# Minibinder design against DNA polymerase III subunit chi

The target was DNA polymerase III subunit chi from Gammaproteobacteria.

Target sequence: MTRVDFYVVAAHGRGNRHVLACRVADKARRTGHRVVIHTPSPEEARHMDRLLWTFQDQSFVPHGLLGEADPACNPILIGDASQAIEEHDVLINLAMEVPTFFSRFQRLAECVDNEQAVREASRQRYRFYRDRGYPLEMHEIA

Starting binder sequence: MKKKGRKLTAKELKEEREKEKQLDKLDKKLHEVWRKIYKSPGGSEGASEEDKREFKRLLRKMFKLKREFIRIFR

Predicted structure:
Amino acid sequence: MTRVDFYVVAAHGRGNRHVLACRVADKARRTGHRVVIHTPSPEEARHMDRLLWTFQDQSFVPHGLLGEADPACNPILIGDASQAIEEHDVLINLAMEVPTFFSRFQRLAECVDNEQAVREASRQRYRFYRDRGYPLEMHEIA
Amino acid sequence: MKKKGRKLTAKELKEEREKEKQLDKLDKKLHEVWRKIYKSPGGSEGASEEDKREFKRLLRKMFKLKREFIRIFR
Repeated sequence: MTRVDFYVVAAHGRGNRHVLACRVADKARRTGHRVVIHTPSPEEARHMDRLLWTFQDQSFVPHGLLGEADPACNPILIGDASQAIEEHDVLINLAMEVPTFFSRFQRLAECVDNEQAVREASRQRYRFYRDRGYPLEMHEIA
Repeated sequence: MKKKGRKLTAKELKEEREKEKQLDKLDKKLHEVWRKIYKSPGGSEGASEEDKREFKRLLRKMFKLKREFIRIFR
């Protein structure tokens, strides 16, 4: 059963969910996991692709776009994760809605910042997972 | 503090488009050089020092351009 983790910026924090997703993806990679970052559009996928080059100083995080990059050398893939055939370890959700295919993955990470629309949508997704009995954990980020 | 309603000047719109084009070009180049390094005989360990230096140079350019892009739209 998919384990769900919410990473939520603290009420007074200024973090954004895209940078948070980069950090979550890199931590998962460093601990031996393979990651698919689900974005709601090709434009957001390209934003994440560029951000992963530079979100932290002086380090390289291997990554690429789903369907373009070779998974053998890129443990982090970005795009429409419904099309991920063989990447069923960690899913990071950046869409506003529950990714209906999430149960194919071992873990789901939800990244939430303090934008009002993002927080409202995330509460609906949290209730969805809770009401269906998925293992849930909340992580507050300063 | 969402800035959706703020109207960018014609100059600011042109600068944004130019920065986006530069970012996209640099992103493509980074992926090309990474692919060369990965596909080298012996993997990344077997990649030429020239390709490794080029990758690091391109990555440094990406950091610089991202900082300039952020400042323009902050």

All structures and binding effects described here were computed, not measured.

## Step 1: D27->S

The D27->S variant was set against the starting design, and its predicted binding was far stronger. On the binder's first helix, D27 had hydrogen-bonded to target W53 but sat close to the like charge of target D49. Serine kept the W53 bond and added one to D49, probably turning a repulsion into an attraction. Binder L23 also gained packing on target R50, and binder D24 a salt bridge with target R46. The variant became the template, the design on which further edits were made.

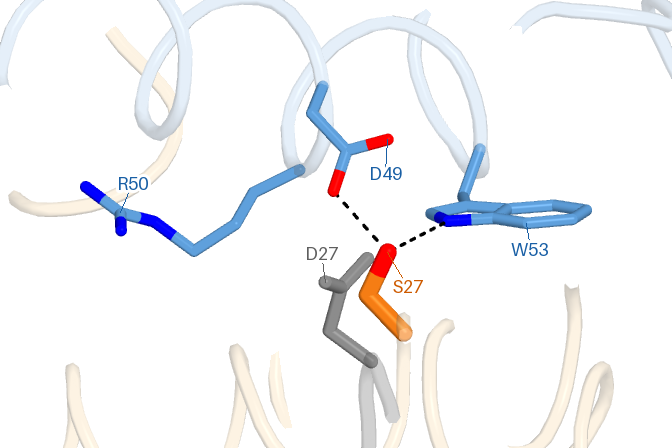
D27->S beside target D49, R50 and W53, with the old side chain gray, the new one orange and target residues blue. Only one of the repeated predictions is pictured each time, with dashes for its possible hydrogen bonds; a bond that most other predictions lack is treated as absent in the text.

## Step 2: K66->F

What K66->F did to predicted binding was improve it. On the second helix, lysine had rested on target T54 and hydrogen-bonded to its backbone. Phenylalanine spread across target R50, L51 and T54, and this broader nonpolar contact apparently outweighed the contacts that binder I72 and F73 lost with target H47 and R50. The edit joined the template.

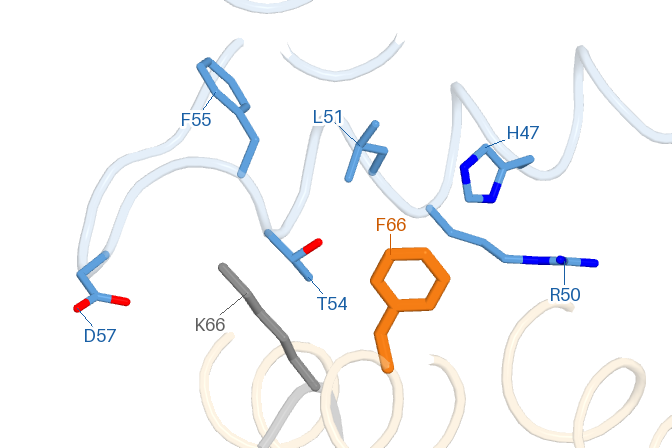
K66->F with target H47, R50, L51 and T54.

## Step 3: L59->V

The modelled effect of L59->V was weaker binding. Leucine on the second helix had packed against target W53, which the shorter valine hardly reached. Binder M62 gained contact with target T54, but the salt bridges from binder E20 and D24 to target R50 and R46 were lost. The template was kept.

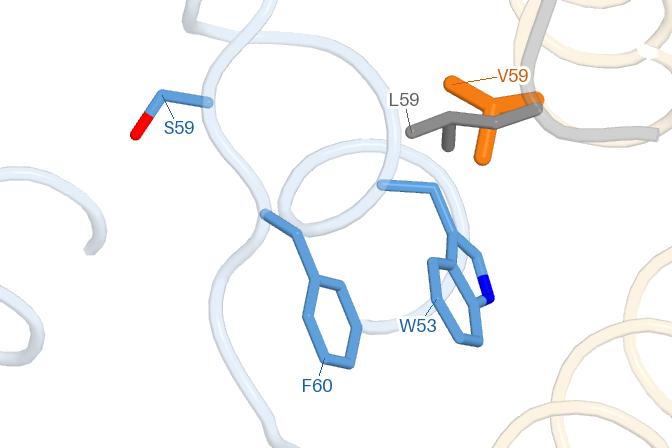
L59->V with target W53, S59 and F60.

## Step 4: F63->L

F63->L was tried, and binding held steady in the model. Phenylalanine on the second helix had lain against target T54 and D57, while leucine touched only T54. The ring's contact with D57 therefore seemed dispensable. The edit was not carried forward.

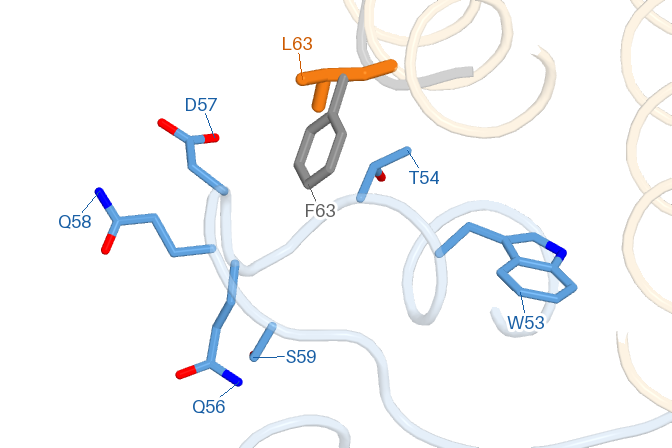
F63->L with target T54, Q56 and D57.

## Step 5: W34->H

Against the template, the W34->H variant was predicted to bind less well. Tryptophan on the first helix had covered target F60 and P62 and hydrogen-bonded to N74 and the C73 backbone. Histidine packed on F60 and C73 but lost P62 and the hydrogen bonds, probably because its smaller ring could not span these target loops. W34 stayed.

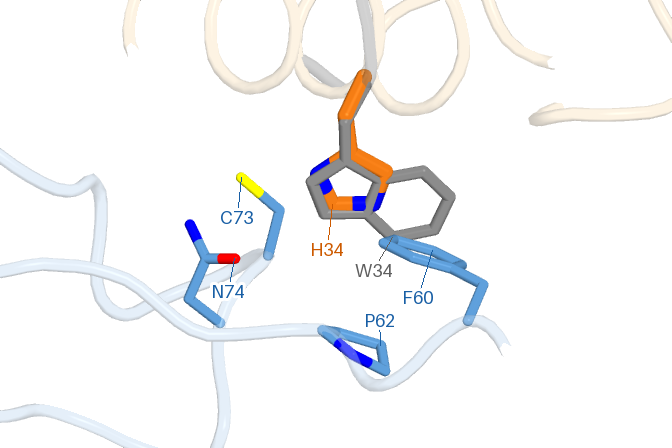
W34->H with target F60, P62, C73 and N74.

## Step 6: H31->K and W34->H

Together, H31->K and W34->H sharply reduced predicted binding. The variant could not be placed reliably on the target, so its contacts were unknown. In the template, H31 on the first helix packed on target W53 and H63 and hydrogen-bonded to D49 and the H63 backbone. Since W34->H alone had cost less, a flexible lysine was probably a poor substitute for that ring. Neither edit was kept.

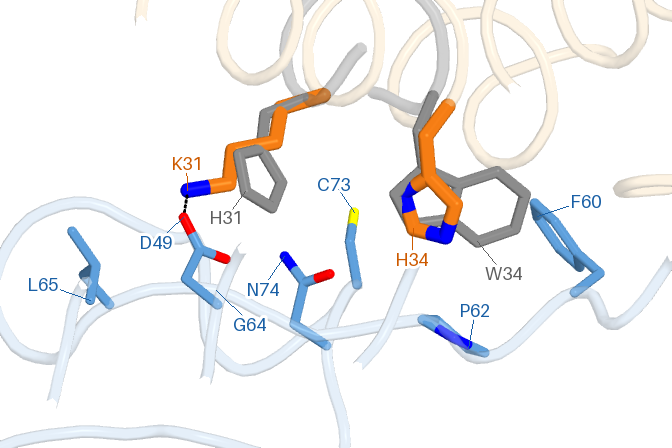
H31->K and W34->H with target D49, F60, P62, C73 and N74.

## Step 7: E20->A and L30->I

The computed effect of E20->A with L30->I, both on the first helix, was a large loss of binding. Alanine gave up the glutamate's salt bridge and most of its packing with target R50. Isoleucine still lay against target W53, as leucine had. This step alone could not separate the edits, and both were dropped.

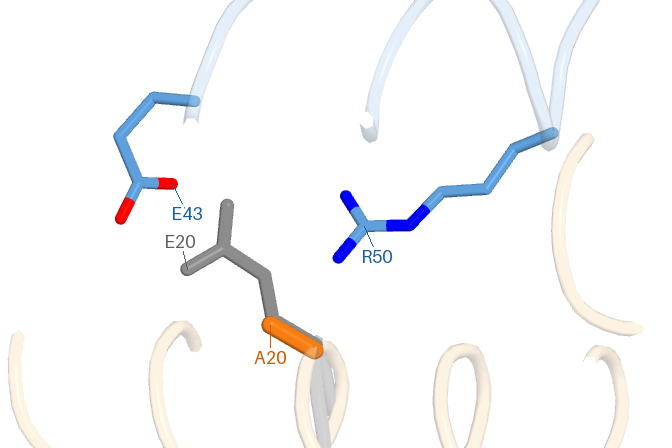
E20->A with target E43 and R50.

## Step 8: K3->H and M62->T

K3->H and M62->T were tried together, and modelled binding fell steeply. Binder position 3, in a loop, had no stable target contact with either residue. On the second helix, M62 had packed on target R50 and W53, whereas threonine only grazed W53 and T54, and binder F66 lost R50. Thinner packing was a plausible cause, though neither edit was tested alone. The template stood.

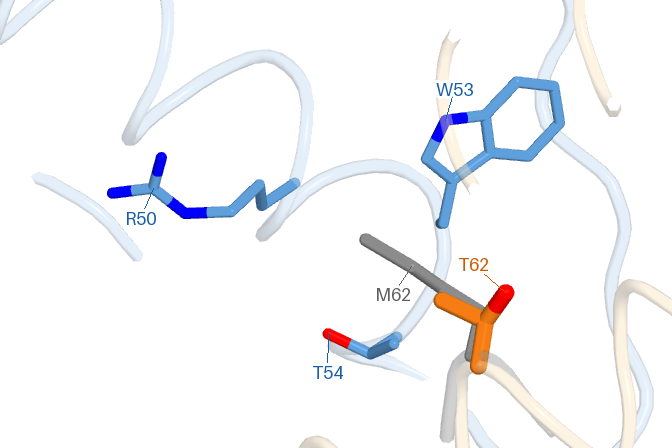
M62->T with target R50, W53 and T54.

## Step 9: F63->M

The F63->M variant was indistinguishable from the template in predicted binding. Like leucine, methionine kept contact with target T54 and let go of D57, again suggesting that no aromatic ring was needed here. F63 was retained.

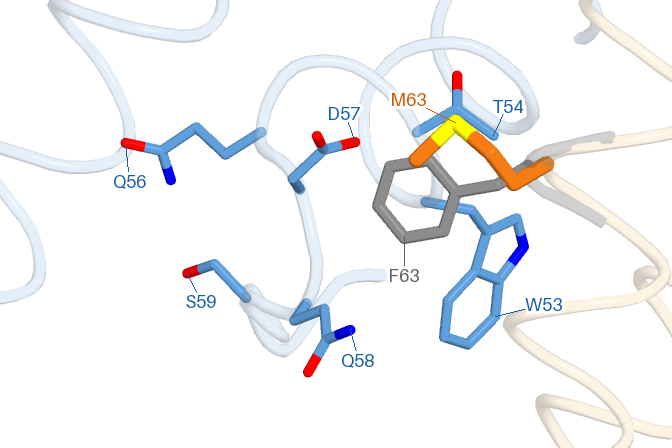
F63->M with target T54, Q56 and D57.

## Step 10: W34->Y and M62->N

W34->Y with M62->N greatly weakened predicted binding. No dependable bound arrangement emerged, so new contacts could not be read. The edits replaced both the tryptophan on target F60 and P62 and the methionine on target R50 and W53 with smaller, more polar residues. Either or both could have been responsible, and neither was kept.

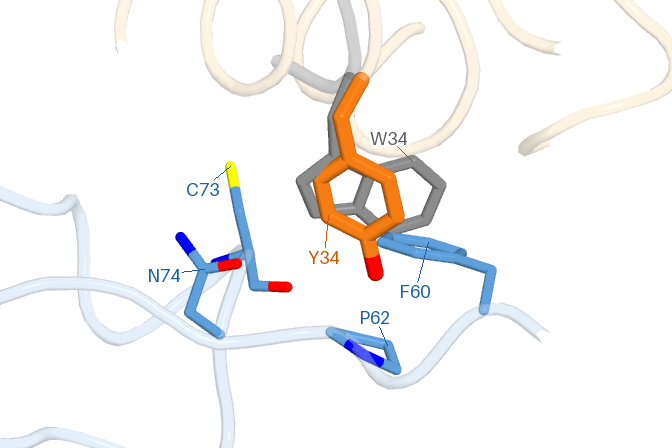
W34->Y laid onto the template's pose, with target F60, P62, C73 and N74.

## Step 11: E20->A

The effect of E20->A alone on predicted binding was negligible. The salt bridge to target R50 disappeared again, while binder R35 formed one with target D70. The loss in step 7 thus pointed to L30->I, alone or in combination. Isoleucine branches close to the backbone and may have fitted the helix less well, but the contacts did not show why. The template was unchanged.

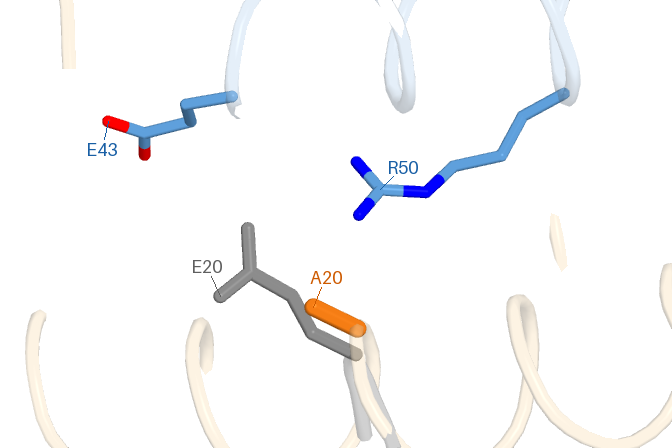
E20->A with target E43 and R50.

## Step 12: Y38->M and I70->L

Y38->M and I70->L were tried, and binding dropped in the model. Tyrosine on the first helix had packed on target A72 and C73 and hydrogen-bonded to the A72 backbone. Methionine, with no hydroxyl, kept only C73. On the second helix, position 70 lost its faint contact with target H47. Binder H31 gained packing on target D49, and binder F66 lost it on target R50. The edits were not separated, and both were discarded.

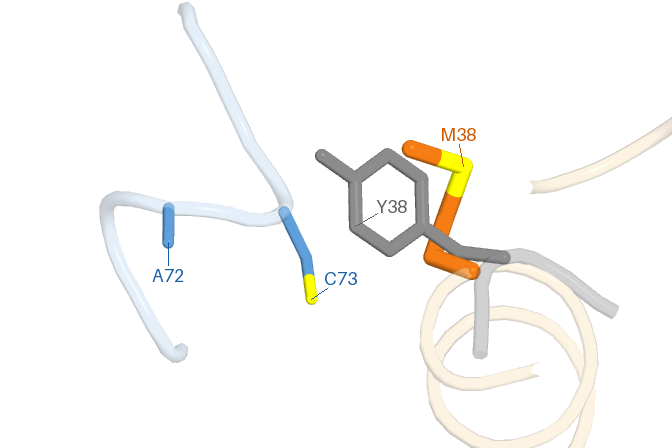
Y38->M with target A72 and C73.

## Step 13: R67->K

Compared with the template, the R67->K variant was predicted to bind about equally. Arginine on the second helix had formed a salt bridge with target D57, while lysine made no lasting contact. That bridge either mattered little or was offset by a new one between binder R35 and target D70. R67 stayed.

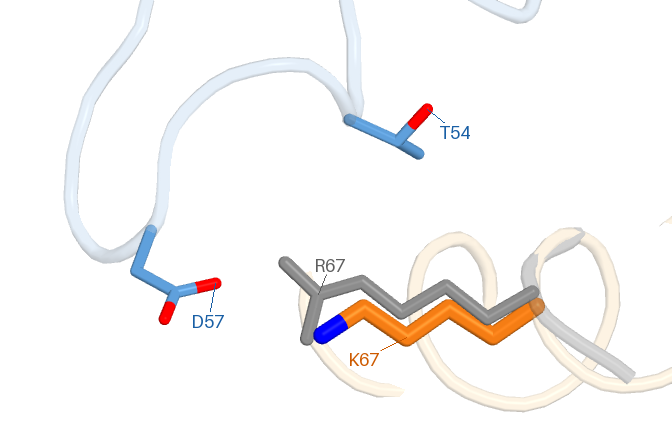
R67->K with target T54 and D57.

## Step 14: L59->N

What L59->N did to computed binding was reduce it severely. Like valine, asparagine made only marginal contact with target W53. Its polar amide may also have been costly to hold beside that ring, which would fit the larger loss. The edit was dropped.

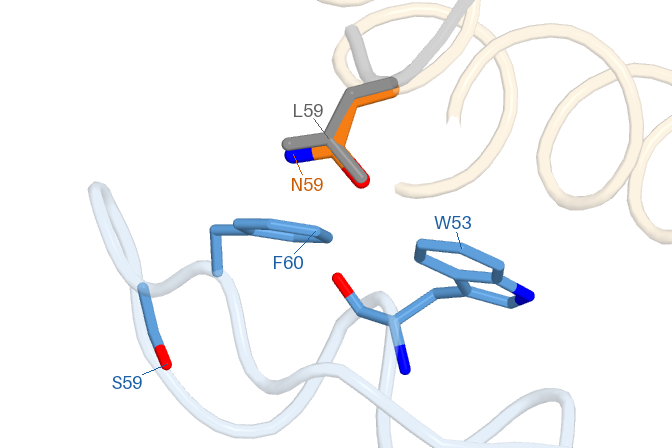
L59->N with target W53, S59 and F60.

## Step 15: L59->K

L59->K had essentially no effect on predicted binding. Lysine traded leucine's packing on target W53 for a hydrogen bond to the backbone of target S59. Binder R35 paired with target D70, and binder M62 lost target R50. The long side chain apparently reached a compensating partner that valine and asparagine had not. The template kept L59.

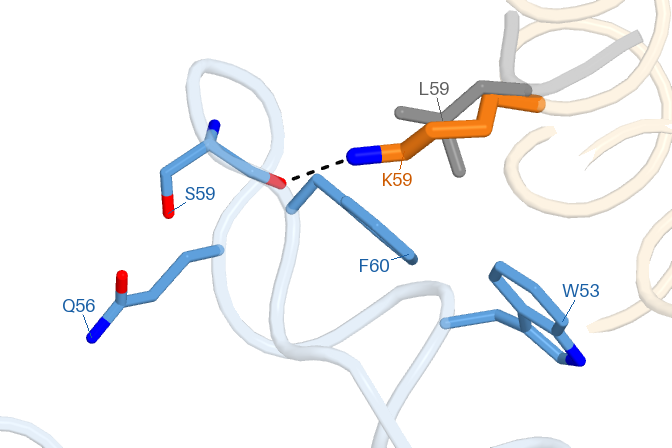
L59->K with target W53, S59 and F60.

## Step 16: K39->N and F55->W

K39->N was tried with F55->W, and modelled binding declined. Asparagine on the first helix lost the lysine's salt bridge to target D70. Tryptophan on the second helix packed on target W53 and F60, just as phenylalanine had. The lost bridge or the bulkier ring could have been the cause, and neither edit was retained.

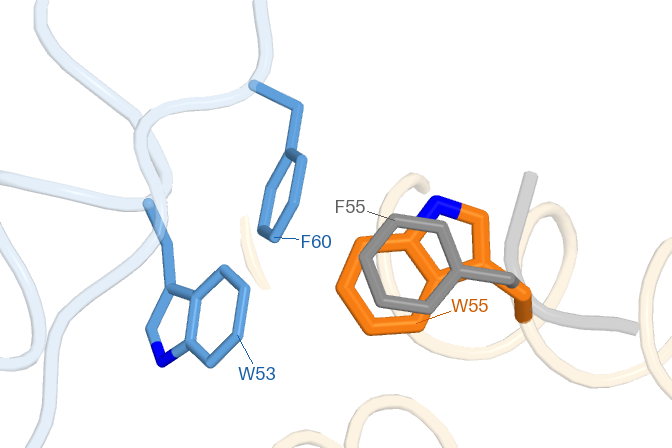
F55->W with target W53 and F60.

## Step 17: E20->D and K39->Y

Set against the template, the variant with E20->D and K39->Y was predicted to bind better. Glutamate had engaged only target R50, whereas aspartate formed salt bridges with both R46 and R50, and its backbone hydrogen-bonded to R50. Tyrosine replaced the lysine's salt bridge to target D70 with packing and a hydrogen bond. Binder R35 paired with D70, and binder M62 lost R50. Either edit could have supplied the gain, and both entered the template.

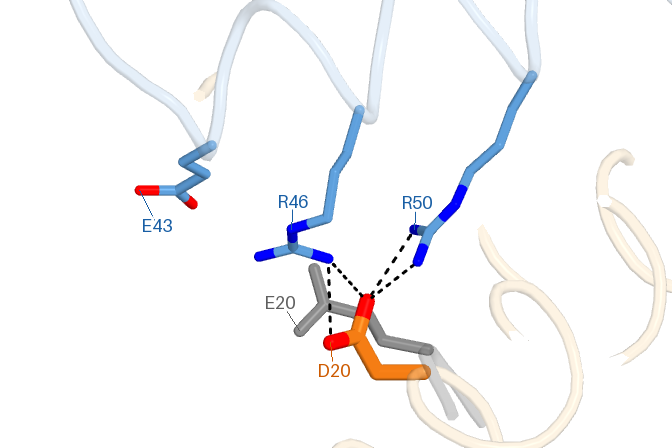
E20->D with target E43, R46 and R50.

## Step 18: F63->R

F63->R left predicted binding about where it was. Arginine kept the packing on target T54 and exchanged the D57 contact for hydrogen bonds to the target backbone at Q56 and S59. As with leucine and methionine, a side chain able to rest on T54 seemed sufficient. The edit was not adopted.

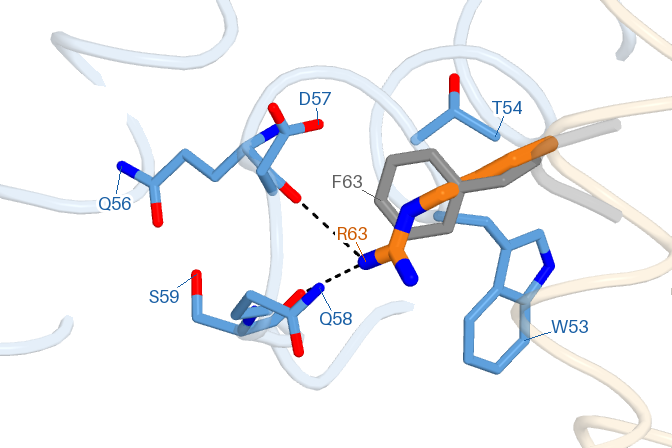
F63->R with target T54, Q56, D57 and S59.

## Final design and what the target favored

The best design came from step 17 and carried E20->D, D27->S, K39->Y and K66->F. It was predicted to bind far better than the start, with a confidently modelled interface.

Final binder sequence: MKKKGRKLTAKELKEEREKDKQLDKLSKKLHEVWRKIYYSPGGSEGASEEDKREFKRLLRKMFKLFREFIRIFR

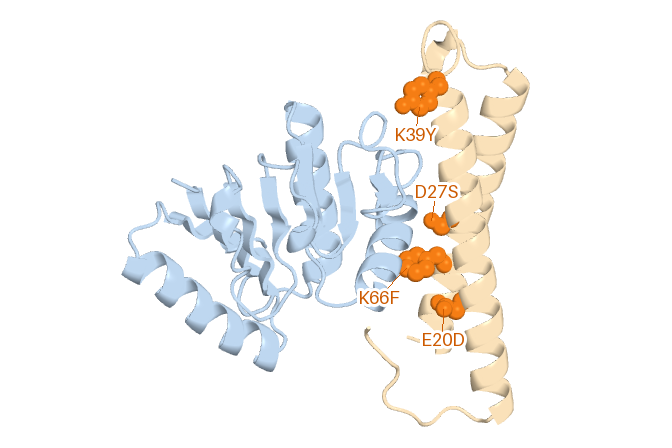
The final complex, with the target pale blue, the binder pale orange and side chains that differ from the start as orange spheres.

The predictions favored a mostly nonpolar cradle around target W53, made by binder L30, H31, F55, L59 and M62. Beside it they favored a small neutral hydrogen-bonding residue at binder 27, facing target D49, and an aromatic ring at binder 66, over target R50, L51 and T54. Tryptophan at binder 34 suited the target loops around F60, P62 and N74.

At the edges, the best model placed binder D20 and D24 against target R46 and R50, binder Y38 on target A72 and C73, and binder R35 and Y39 at target D70. Binder 63 accepted varied side chains, and the salt bridges from binder 20 and 67 could each be lost without a net predicted cost.

The predictions disfavored an acid next to target D49, histidine at binder 34, and valine or asparagine at binder 59, where the longer lysine was tolerated. On evidence from paired edits, they also argued for caution with lysine at 31, isoleucine at 30, short polar residues at 62 and replacement of Y38.